# A nanobody against Candida MAM33, side chain by side chain

Our starting design is a 116-residue nanobody, modelled with its three CDR loops and part of its framework lying across strands and a helix of MAM33, a mitochondrial acidic protein from Candida.

The target: MLKSLPTTLRSVSVKRIASQSSRLRSSIALKSTCPRVVVPVLARSFHQTAIAFNQTPESALNEVVKAESKISEAIPNELDQVYQDFLTTSGFEVVSTPGTASVELVKKDAETGNILHVYFDIDEVTDIPTEDLAALESGDLEEEANQLDQLLCNVKILVENPSNNTGLFLNLFLQNTESSFMIDFVNVQDDVKSFIRAIKEENEFIDKFKYQGPKFAELDESLQTEFENYLVAKGIDNELADFIVAFSDFKEESEYRTWLNAVSKFLN

The starting nanobody: EVQLVESGGGLVQPGRSLTLSCAASGFTGERVFDGWYRQAPGKQRELVAAILVDQPYYADSVKGRFTISRDNAKNSIYLQMNSLRPEDTALYYCAAIGLGSSGLYWGQGTQVTVSS

Modelled complex:
């Protein structure tokens, strides 16, 4: 059913739409008409400009903030039904605190009693120079040139075994357009309760004094395959990848609206 | 502050080899892209070799002759250039992206001149 949509609509990543939406809001007053070229907006310097004598600086700024809020609120910020259905069918529960960029998905694996944690951060998205890379060939003779997505997101997986206080930690990268994950490394946590506490209190996933495991890409092929199969069996698959992208865009817009309201309140 | 500093450029005869080095410092997170760009006089800057996460990529014009590598312990990125040709003459730039960065960081460039 979804494959019947025009390719151009599906090829626009949800993260790019949110990033484009933020830039479009900033440039709506500029009336930009150049949709083919995404040019990074550089920071600009500022200096004294003309002053409106019949309005305070606070009031003038707040008028613009309120106008921006009206524009933002005119478009509903709702998670599409397919993604809400994903939460119901997958069993994942969202843990997200307003005012933070960090997101956690949690579910219990009924077959093992383990708890699956998925961590991502809406600010940890990296634009890759895809146009430049598209002209290159892979150095791996067995791989054809991959279609590279411009967005690379770090996704962290913890499989918690509460019965013996251990965990399996996996650091992943998400390629948005392919809705696929790559495993960076895997390690074992021998005190998972302390590890979870460090995550919650310090946003700390990496103990630089510990061995993080071998480079995953250098492992025996059957070991790589069975780790990948293991993650897919736990629900770390393209459907989750799509959800992470959609939820990140949803949360970014929610945080933008909260930020606008906070600025307005400060100015009143 | 992020800094990328290239070295190892110079004048070399066709068919010879040269190794470029780039010292990377000041990144607060993992680097996910390391690249070597070059710009010949009157031409646009082009990417010639890159590592995305752990996978190397090469422009067709240099594949088999150039090898990109890195040494994470030294925070260094390397370009081994073998069988150099006059058309490889360019200003070579190191570029990198850290996870969560808003764009590429650039070095100042090192000149490579291949002439007989």
């Amino acid at each position: 059913m979804l494959k019947s949509l025009p390719t151009t609509l599906r090829s626009v990543s949800v993260k790019r739409i949110a990033s484009q939406s933020s830039r479009l809001r900033s440039s709506i007053a500029l009336k930009s008409t150049c949709p083919r070229v995404v040019v990074p907006v550089l920071a600009r310097s500022f200096h004294q400009t003309a002053i409106a004598f019949n309005q305070t600086p606070e009031s003038a700024l707040n008028e613009v903030v309120k106008a921006e809020s009206k524009i933002s609120e005119a478009i509903p910020n709702e998670l599409d039904q397919v993604y809400q259905d994903f939460l119901t069918t997958s069993g994942f529960e969202v843990v997200s605190t307003p005012g933070t960029a960090s997101v956690e998905l949690v579910k219990k694996d009924a077959e093992t009693g383990n708890i699956l944690h998925v961590y991502f951060d809406i600010d940890e998205v990296t634009d890759i120079p895809t146009e430049d890379l598209a002209a290159l060939e892979s150095g791996d003779l067995e791989e054809e040139a991959n279609q590279l997505d411009q967005l690379l997101c770090n996704v962290k997986i913890l499989v918690e075994n509460p019965s013996n206080n251990t965990g399996l930690f996996l650091n992943l990268f998400l390629q948005n357009t392919e809705s696929s994950f790559m495993i960076d490394f895997v390690n074992v946590q021998d005190d998972v309760k302390s590890f979870i506490r460090a995550i919650k209190e310090e946003n700390e996933f990496i103990d630089k004094f510990k061995y993080q495991g071998p480079k995953f890409a250098e492992l025996d092929e059957s070991l790589q395959t069975e780790f990948e199969n293991y993650l897919v069996a736990k629900g770390i698959d393209n459907e989750l990848a799509d959800f992470i992208v959609a939820f990140s865009d949803f949360k970014e817009e929610s945080e933008y609206r909260t930020w606008l309201n906070a600025v307005s309140k400060f100015l009143n | 502050e992020v800094q990328l500093v290239e070295s190892g450029g110079g004048l070399v005869q066709p068919g010879r080899s040269l190794t470029l080095s780039c010292a990377a410092s000041g990144f607060t997170g993992e680097r996910v892209f390391d690249g070597w760009y070059r710009q010949a006089p009157g031409k646009q800057r082009e990417l010639v070799a890159a590592i995305l996460v752990d996978q190397p990529y090469y422009a067709d014009s240099v594949k088999g002759r150039f090898t990109i590598s890195r040494d994470n312990a030294k925070n260094s990125i390397y370009l081994q250039m073998n069988s150099l040709r006059p058309e490889d003459t360019a200003l070579y730039y190191c570029a990198a992206i850290g996870l969560g960065s808003s764009g590429l960081y650039w070095g100042q460039g090192t000149q490579v001149t291949v002439s007989s």

Every structure and every effect on binding here is a computer's prediction, not a measurement. Numbering runs sequentially along each chain, without an antibody scheme.

The binder's Val32, Val53 and Leu99 gather around target Phe173. Its Phe33 rests on target Pro129 and Leu133, while framework Tyr37 and Leu47 meet the helix at target Asp132. Each mutant is made from the best design so far, which we call the incumbent.

## The loops across strands and helix

We begin with V32A, Q55Y and Y57N. Binder Val32 sits against target Leu152 and Phe173, Gln55 grazes target Ser138 and Asp140, and Tyr57 lies along the helix. Together the mutations produce no net change in predicted binding, and the incumbent stays. The pose shifts: Ala32 meets target Thr126, Tyr55 finds target Met182 and Ala217, and Asn57 almost leaves the helix. Gains and losses may cancel.

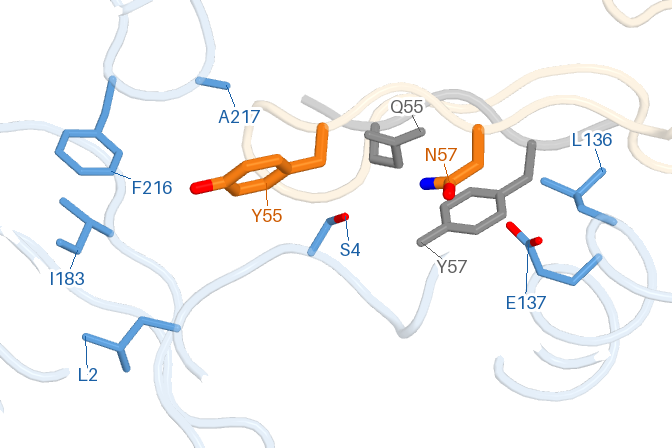
Y57N and Q55Y near target Leu136, Glu137 and Ala217, with old side chains gray, new ones orange and target residues blue. Each close-up shows one of several predicted models, with close polar atoms joined by dashes; the description keeps to bonds found in a majority of the models.

Next come E30N, L52E and I97L. Binder Glu30 lies near target Asp184, Leu52 touches target Ile128 and Leu148, and Ile97 touches target Thr126 and Pro129. This mutant is predicted to be the weaker binder. It has no reliable pose. A charge at the greasy site of Leu52 is a plausible cause, but is not isolated.

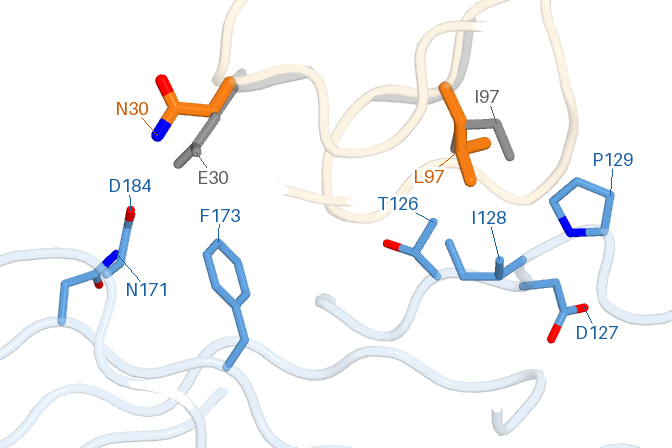
I97L and E30N, laid onto the incumbent's pose, near target Thr126, Pro129 and Asp184.

Now take V32F, I97Y and G100V. Binder Val32 and Ile97 pack as described, and the Gly100 backbone hydrogen-bonds to target Thr126. The expected effect is weaker binding. No dependable pose emerges, so crowding by three larger side chains is only a guess.

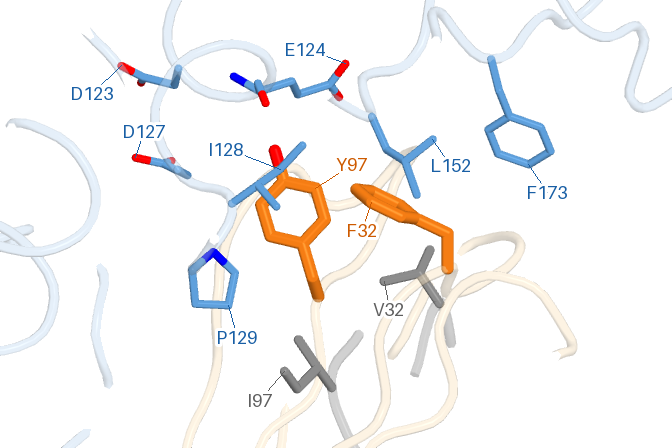
I97Y and V32F near target Pro129, Leu152 and Phe173.

## CDR2 and its neighbours

D54N changes an aspartate that forms a salt bridge with target Lys215 and sits close to target Asp184. The modelled interaction is strengthened, and this mutant becomes the incumbent. Asn54 hydrogen-bonds to the backbone of target Asp184 and rests on Ala217. Relief of charge repulsion, plus the new bond, probably outweighs losing the salt bridge and some contacts with target Ser138 and Gly139.

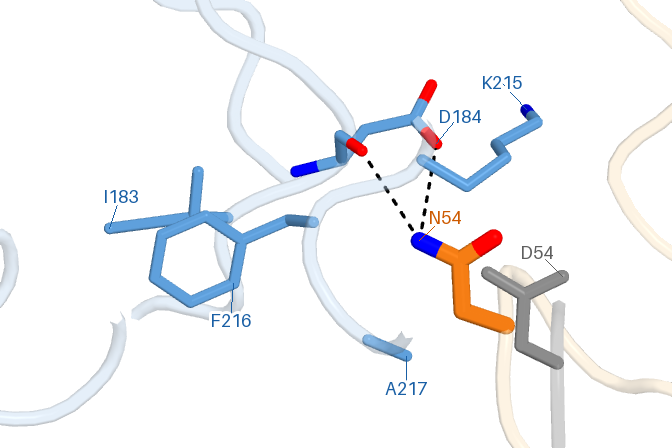
D54N with target Asp184, Lys215 and Ala217.

Y58L replaces a tyrosine that now only brushes target Leu136. Predicted binding is about unchanged, so we keep the incumbent. Leucine brushes the same residue, suggesting that the ring adds little.

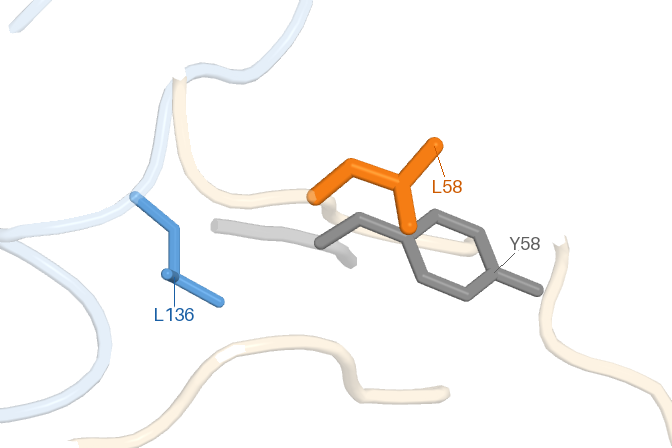
Y58L beside target Leu136.

Consider Y57K, A59R and S101G. Binder Tyr57 covers target Leu133, Leu136 and Glu137, while Ala59 and Ser101 just reach target Leu136 and Val125, respectively. We expect the target to be bound better than by the incumbent, and all three mutations carry forward. Gly101 makes a backbone-to-backbone hydrogen bond with target Asp127, whereas Lys57 and Arg59 touch the helix only lightly. Glycine's flexibility may help, as may positive charge near an acidic surface; we cannot divide the credit.

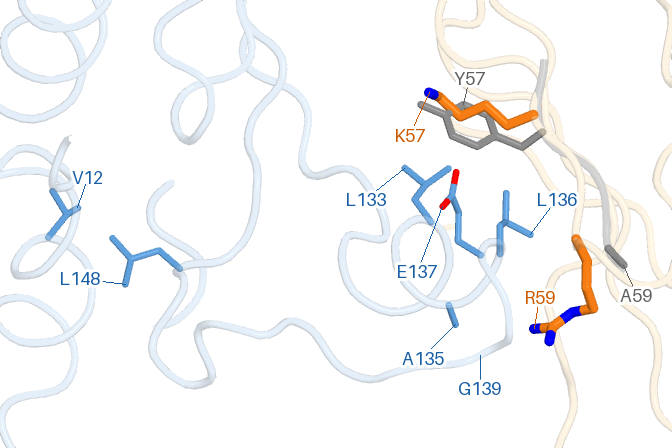
Y57K and A59R near target Leu133, Leu136 and Glu137.

## CDR3 and the target's strands

G100N adds a side chain where the binder's backbone bonds to target Thr126. Introduced into the incumbent, it produces no net change in computed binding and is set aside. The bond survives, and Asn100 picks up a contact with target Glu124 as binder Leu99 loses one, perhaps an even trade.

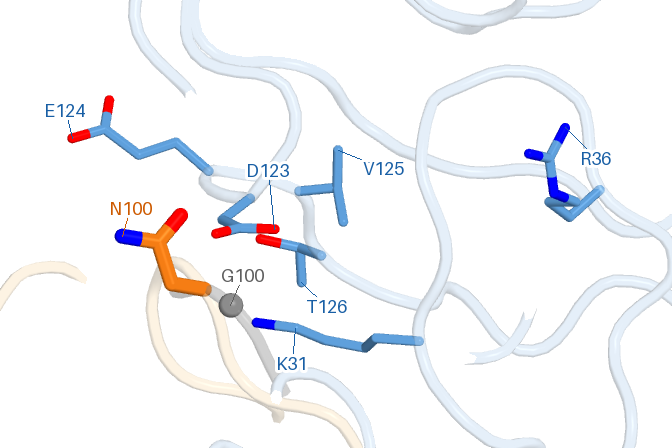
G100N with target Glu124, Val125 and Thr126.

L99N alters a leucine lying against target Glu124 and Phe173. This mutant is predicted to be the stronger binder, and takes over as incumbent. Asn99 keeps the Phe173 contact and hydrogen-bonds to target Thr126 and Asn154, while binder Glu30 gains a salt bridge with target Lys215. An amide of roughly leucine's size seems to suit this partly polar patch.

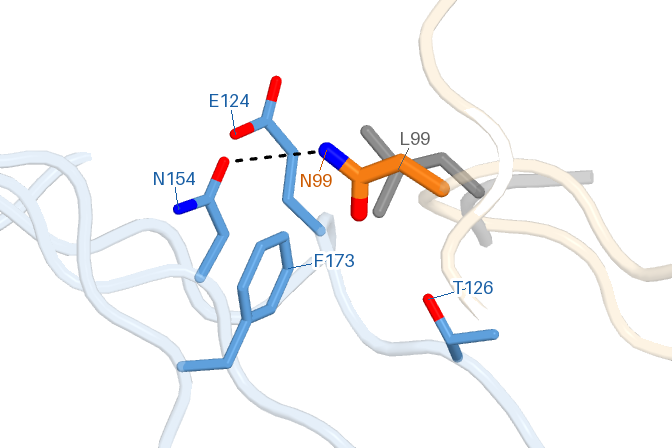
L99N among target Glu124, Thr126, Asn154 and Phe173.

Now we have L52I, Y58D and S102G. Binder Leu52 nestles against target Ile128 and Leu152, Tyr58 skims target Leu136, and Ser102 skims target Leu42 and Asp127. The expected effect is far weaker binding. The mutant cannot be placed with confidence. Isoleucine's branch near the backbone might fit poorly, but either companion mutation could be responsible.

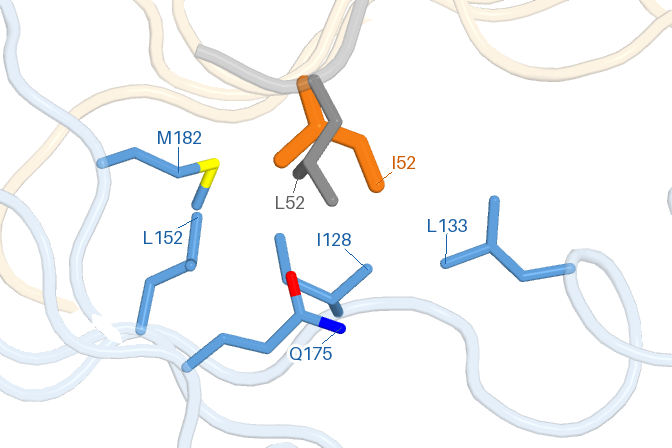
L52I near target Ile128, Leu133 and Leu152.

R59K, G100L and G103T arrive together. Binder Arg59 grazes the helix, Gly100 bonds to target Thr126, and Gly103 has no steady partner. The modelled interaction is greatly weakened. With no trustworthy pose, contacts offer no explanation, though replacing two glycines could restrict the shape of CDR3.

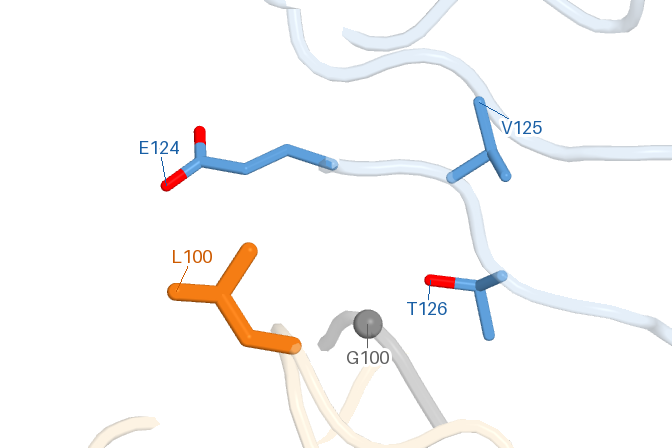
G100L, laid onto the incumbent's pose, beside target Glu124, Val125 and Thr126.

G101K changes the glycine whose backbone pairs with target Asp127. Predicted binding is essentially unchanged, and glycine stays. Lysine keeps that pairing, and binder Asn99 adds a hydrogen bond to target Glu124. Apparently the backbone contact does not require glycine.

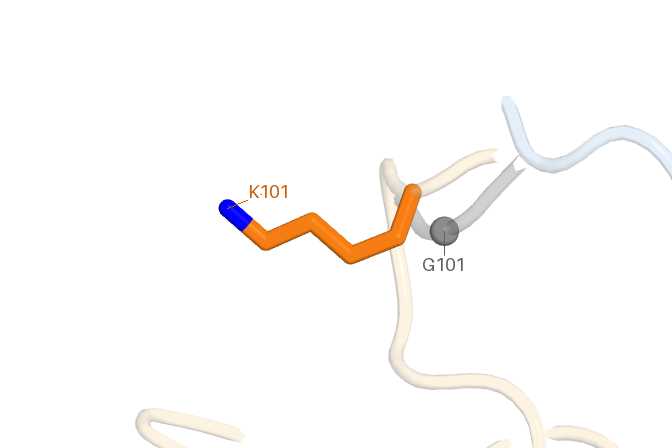
G101K, with no target residue close enough to draw.

## Around the target's Ile128 and Pro129

F33R replaces the ring resting on target Pro129 and Leu133. We expect the target to be bound far worse than by the incumbent. No reliable pose appears; a flexible, charged side chain is probably a poor cover for this nonpolar patch.

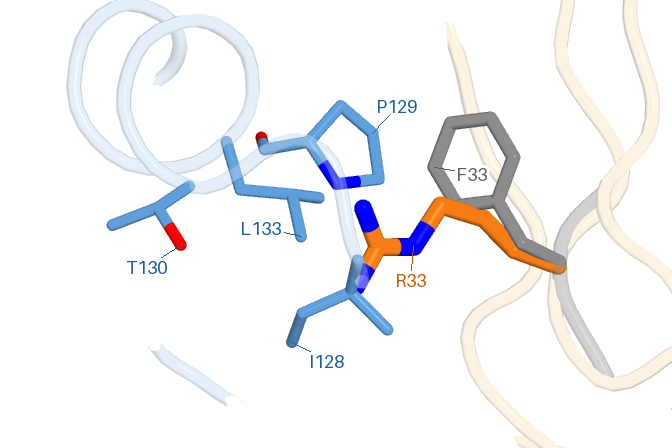
F33R, laid onto the incumbent's pose, near target Pro129 and Leu133.

F33Y adds a hydroxyl to that same ring over target Pro129 and Leu133. It produces no net change in predicted binding, so phenylalanine remains. Tyrosine preserves both contacts, suggesting that the ring does the work.

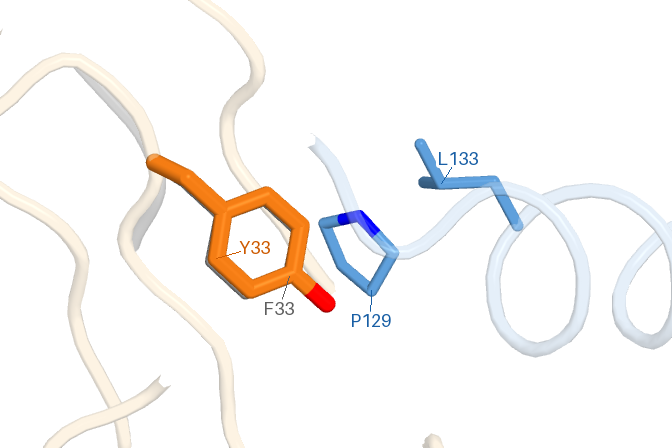
F33Y with target Pro129 and Leu133.

Next are N54Q, G100N and G103Q. Binder Asn54 now hydrogen-bonds to the backbones of target Ile183 and Asp184 and to the Asp184 side chain, and touches Ala217. Binder Gly100 bonds to target Thr126, and Gly103 has no lasting contact. This mutant is computed to be much the weaker binder. Gln54 keeps only the Ala217 contact, and binder Ile97 and Asn99 lose Thr126, although Asn100 holds it. Since G100N was neutral in an earlier incumbent, suspicion falls on the extra length of Gln54, or on Gln103, which finds no partner but may distort the loop.

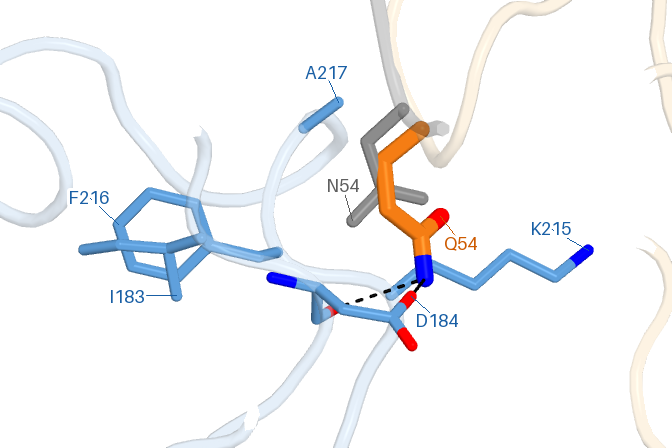
N54Q near target Ile183, Asp184 and Ala217.

L52Y puts a ring where leucine meets target Ile128 and Leu152. The expected effect is much weaker binding. There is no convincing pose to inspect, but this single mutation suggests a site that is particular about shape.

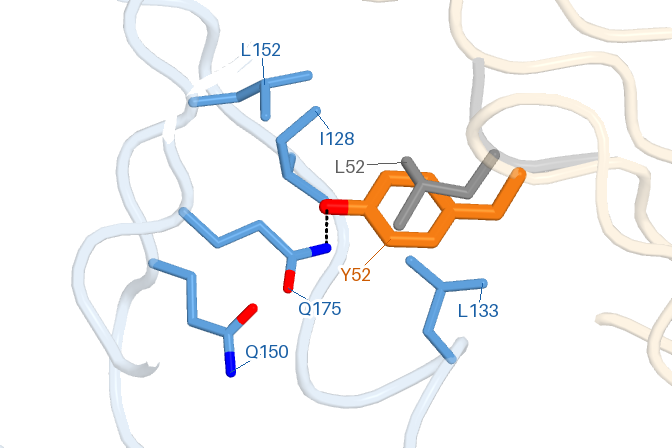
L52Y among target Ile128, Leu152 and Gln175.

Take G100I, S102R and L104D. Binder Gly100 bonds to target Thr126, Ser102 brushes target Leu42 and Asp127, and Leu104 leans on target Pro129. The modelled interaction is sharply weakened. Ile100 loses the backbone bond, Arg102 and Asp104 find no steady partners, and Asn99 loses its bonds to target Thr126 and Asn154. CDR3 seems to loosen in a way that extra packing by CDR2 cannot offset.

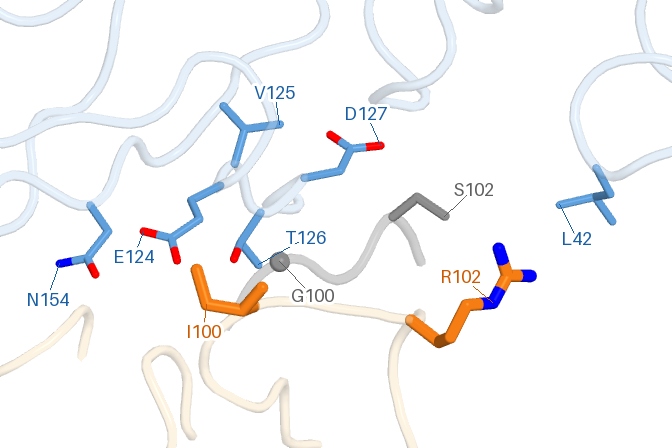
G100I and S102R near target Glu124, Thr126 and Asp127.

E30D, V32T and F33L all fall in CDR1. Binder Glu30 pairs with target Lys215 near Asp184, Val32 touches target Thr126, Leu152 and Phe173, and Phe33 covers target Pro129 and Leu133. Predicted binding is greatly reduced. The pose is uncertain, and the shorter acid, the added hydroxyl or the missing ring could each contribute.

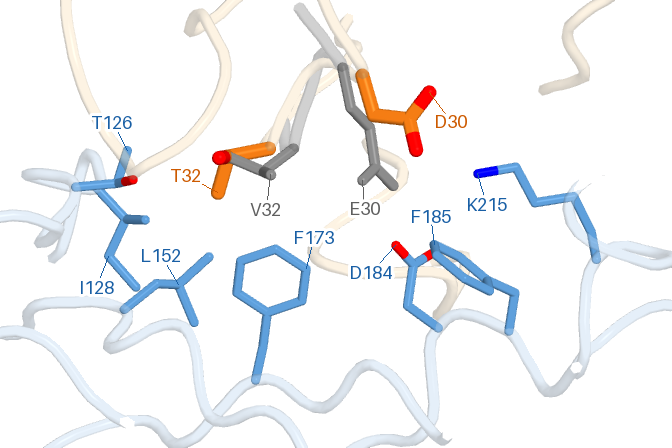
E30D and V32T, laid onto the incumbent's pose, near target Leu152, Phe173 and Lys215.

## The interface as a whole

The best design carries D54N, Y57K, A59R, L99N and S101G. It is predicted to bind far better than the start, with moderate confidence in its interface.

Its sequence: EVQLVESGGGLVQPGRSLTLSCAASGFTGERVFDGWYRQAPGKQRELVAAILVNQPKYRDSVKGRFTISRDNAKNSIYLQMNSLRPEDTALYYCAAIGNGGSGLYWGQGTQVTVSS

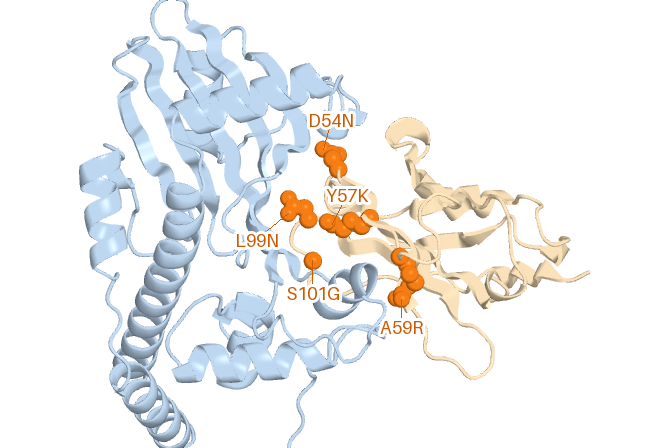
The final complex, with the target pale blue, the binder pale orange and side chains that differ from the start as orange spheres.

So what does this target want? The predictions favor a nonpolar centre: an aromatic ring at binder position 33 over target Pro129 and Leu133, and leucine at 52 against target Ile128 and Leu152. The binder's Val32, Val53, Tyr37 and Leu47 supply further packing, though none is tested alone.

Around that centre, they favor short, neutral amides: binder Asn54 beside target Asp184, and Asn99 reaching target Thr126 and Asn154. Binder positions 100 and 101 hold the target's strand through their backbones, and glycine suffices at both. Positive charge at 57 and 59 may help, but its share is unresolved.

The predictions argue against arginine at 33, tyrosine at 52 and aspartate at 54. Less firmly, because these mutations come only in company, they also discourage glutamine at 54, branched nonpolar side chains at 100 and replacing the binder's Gly103.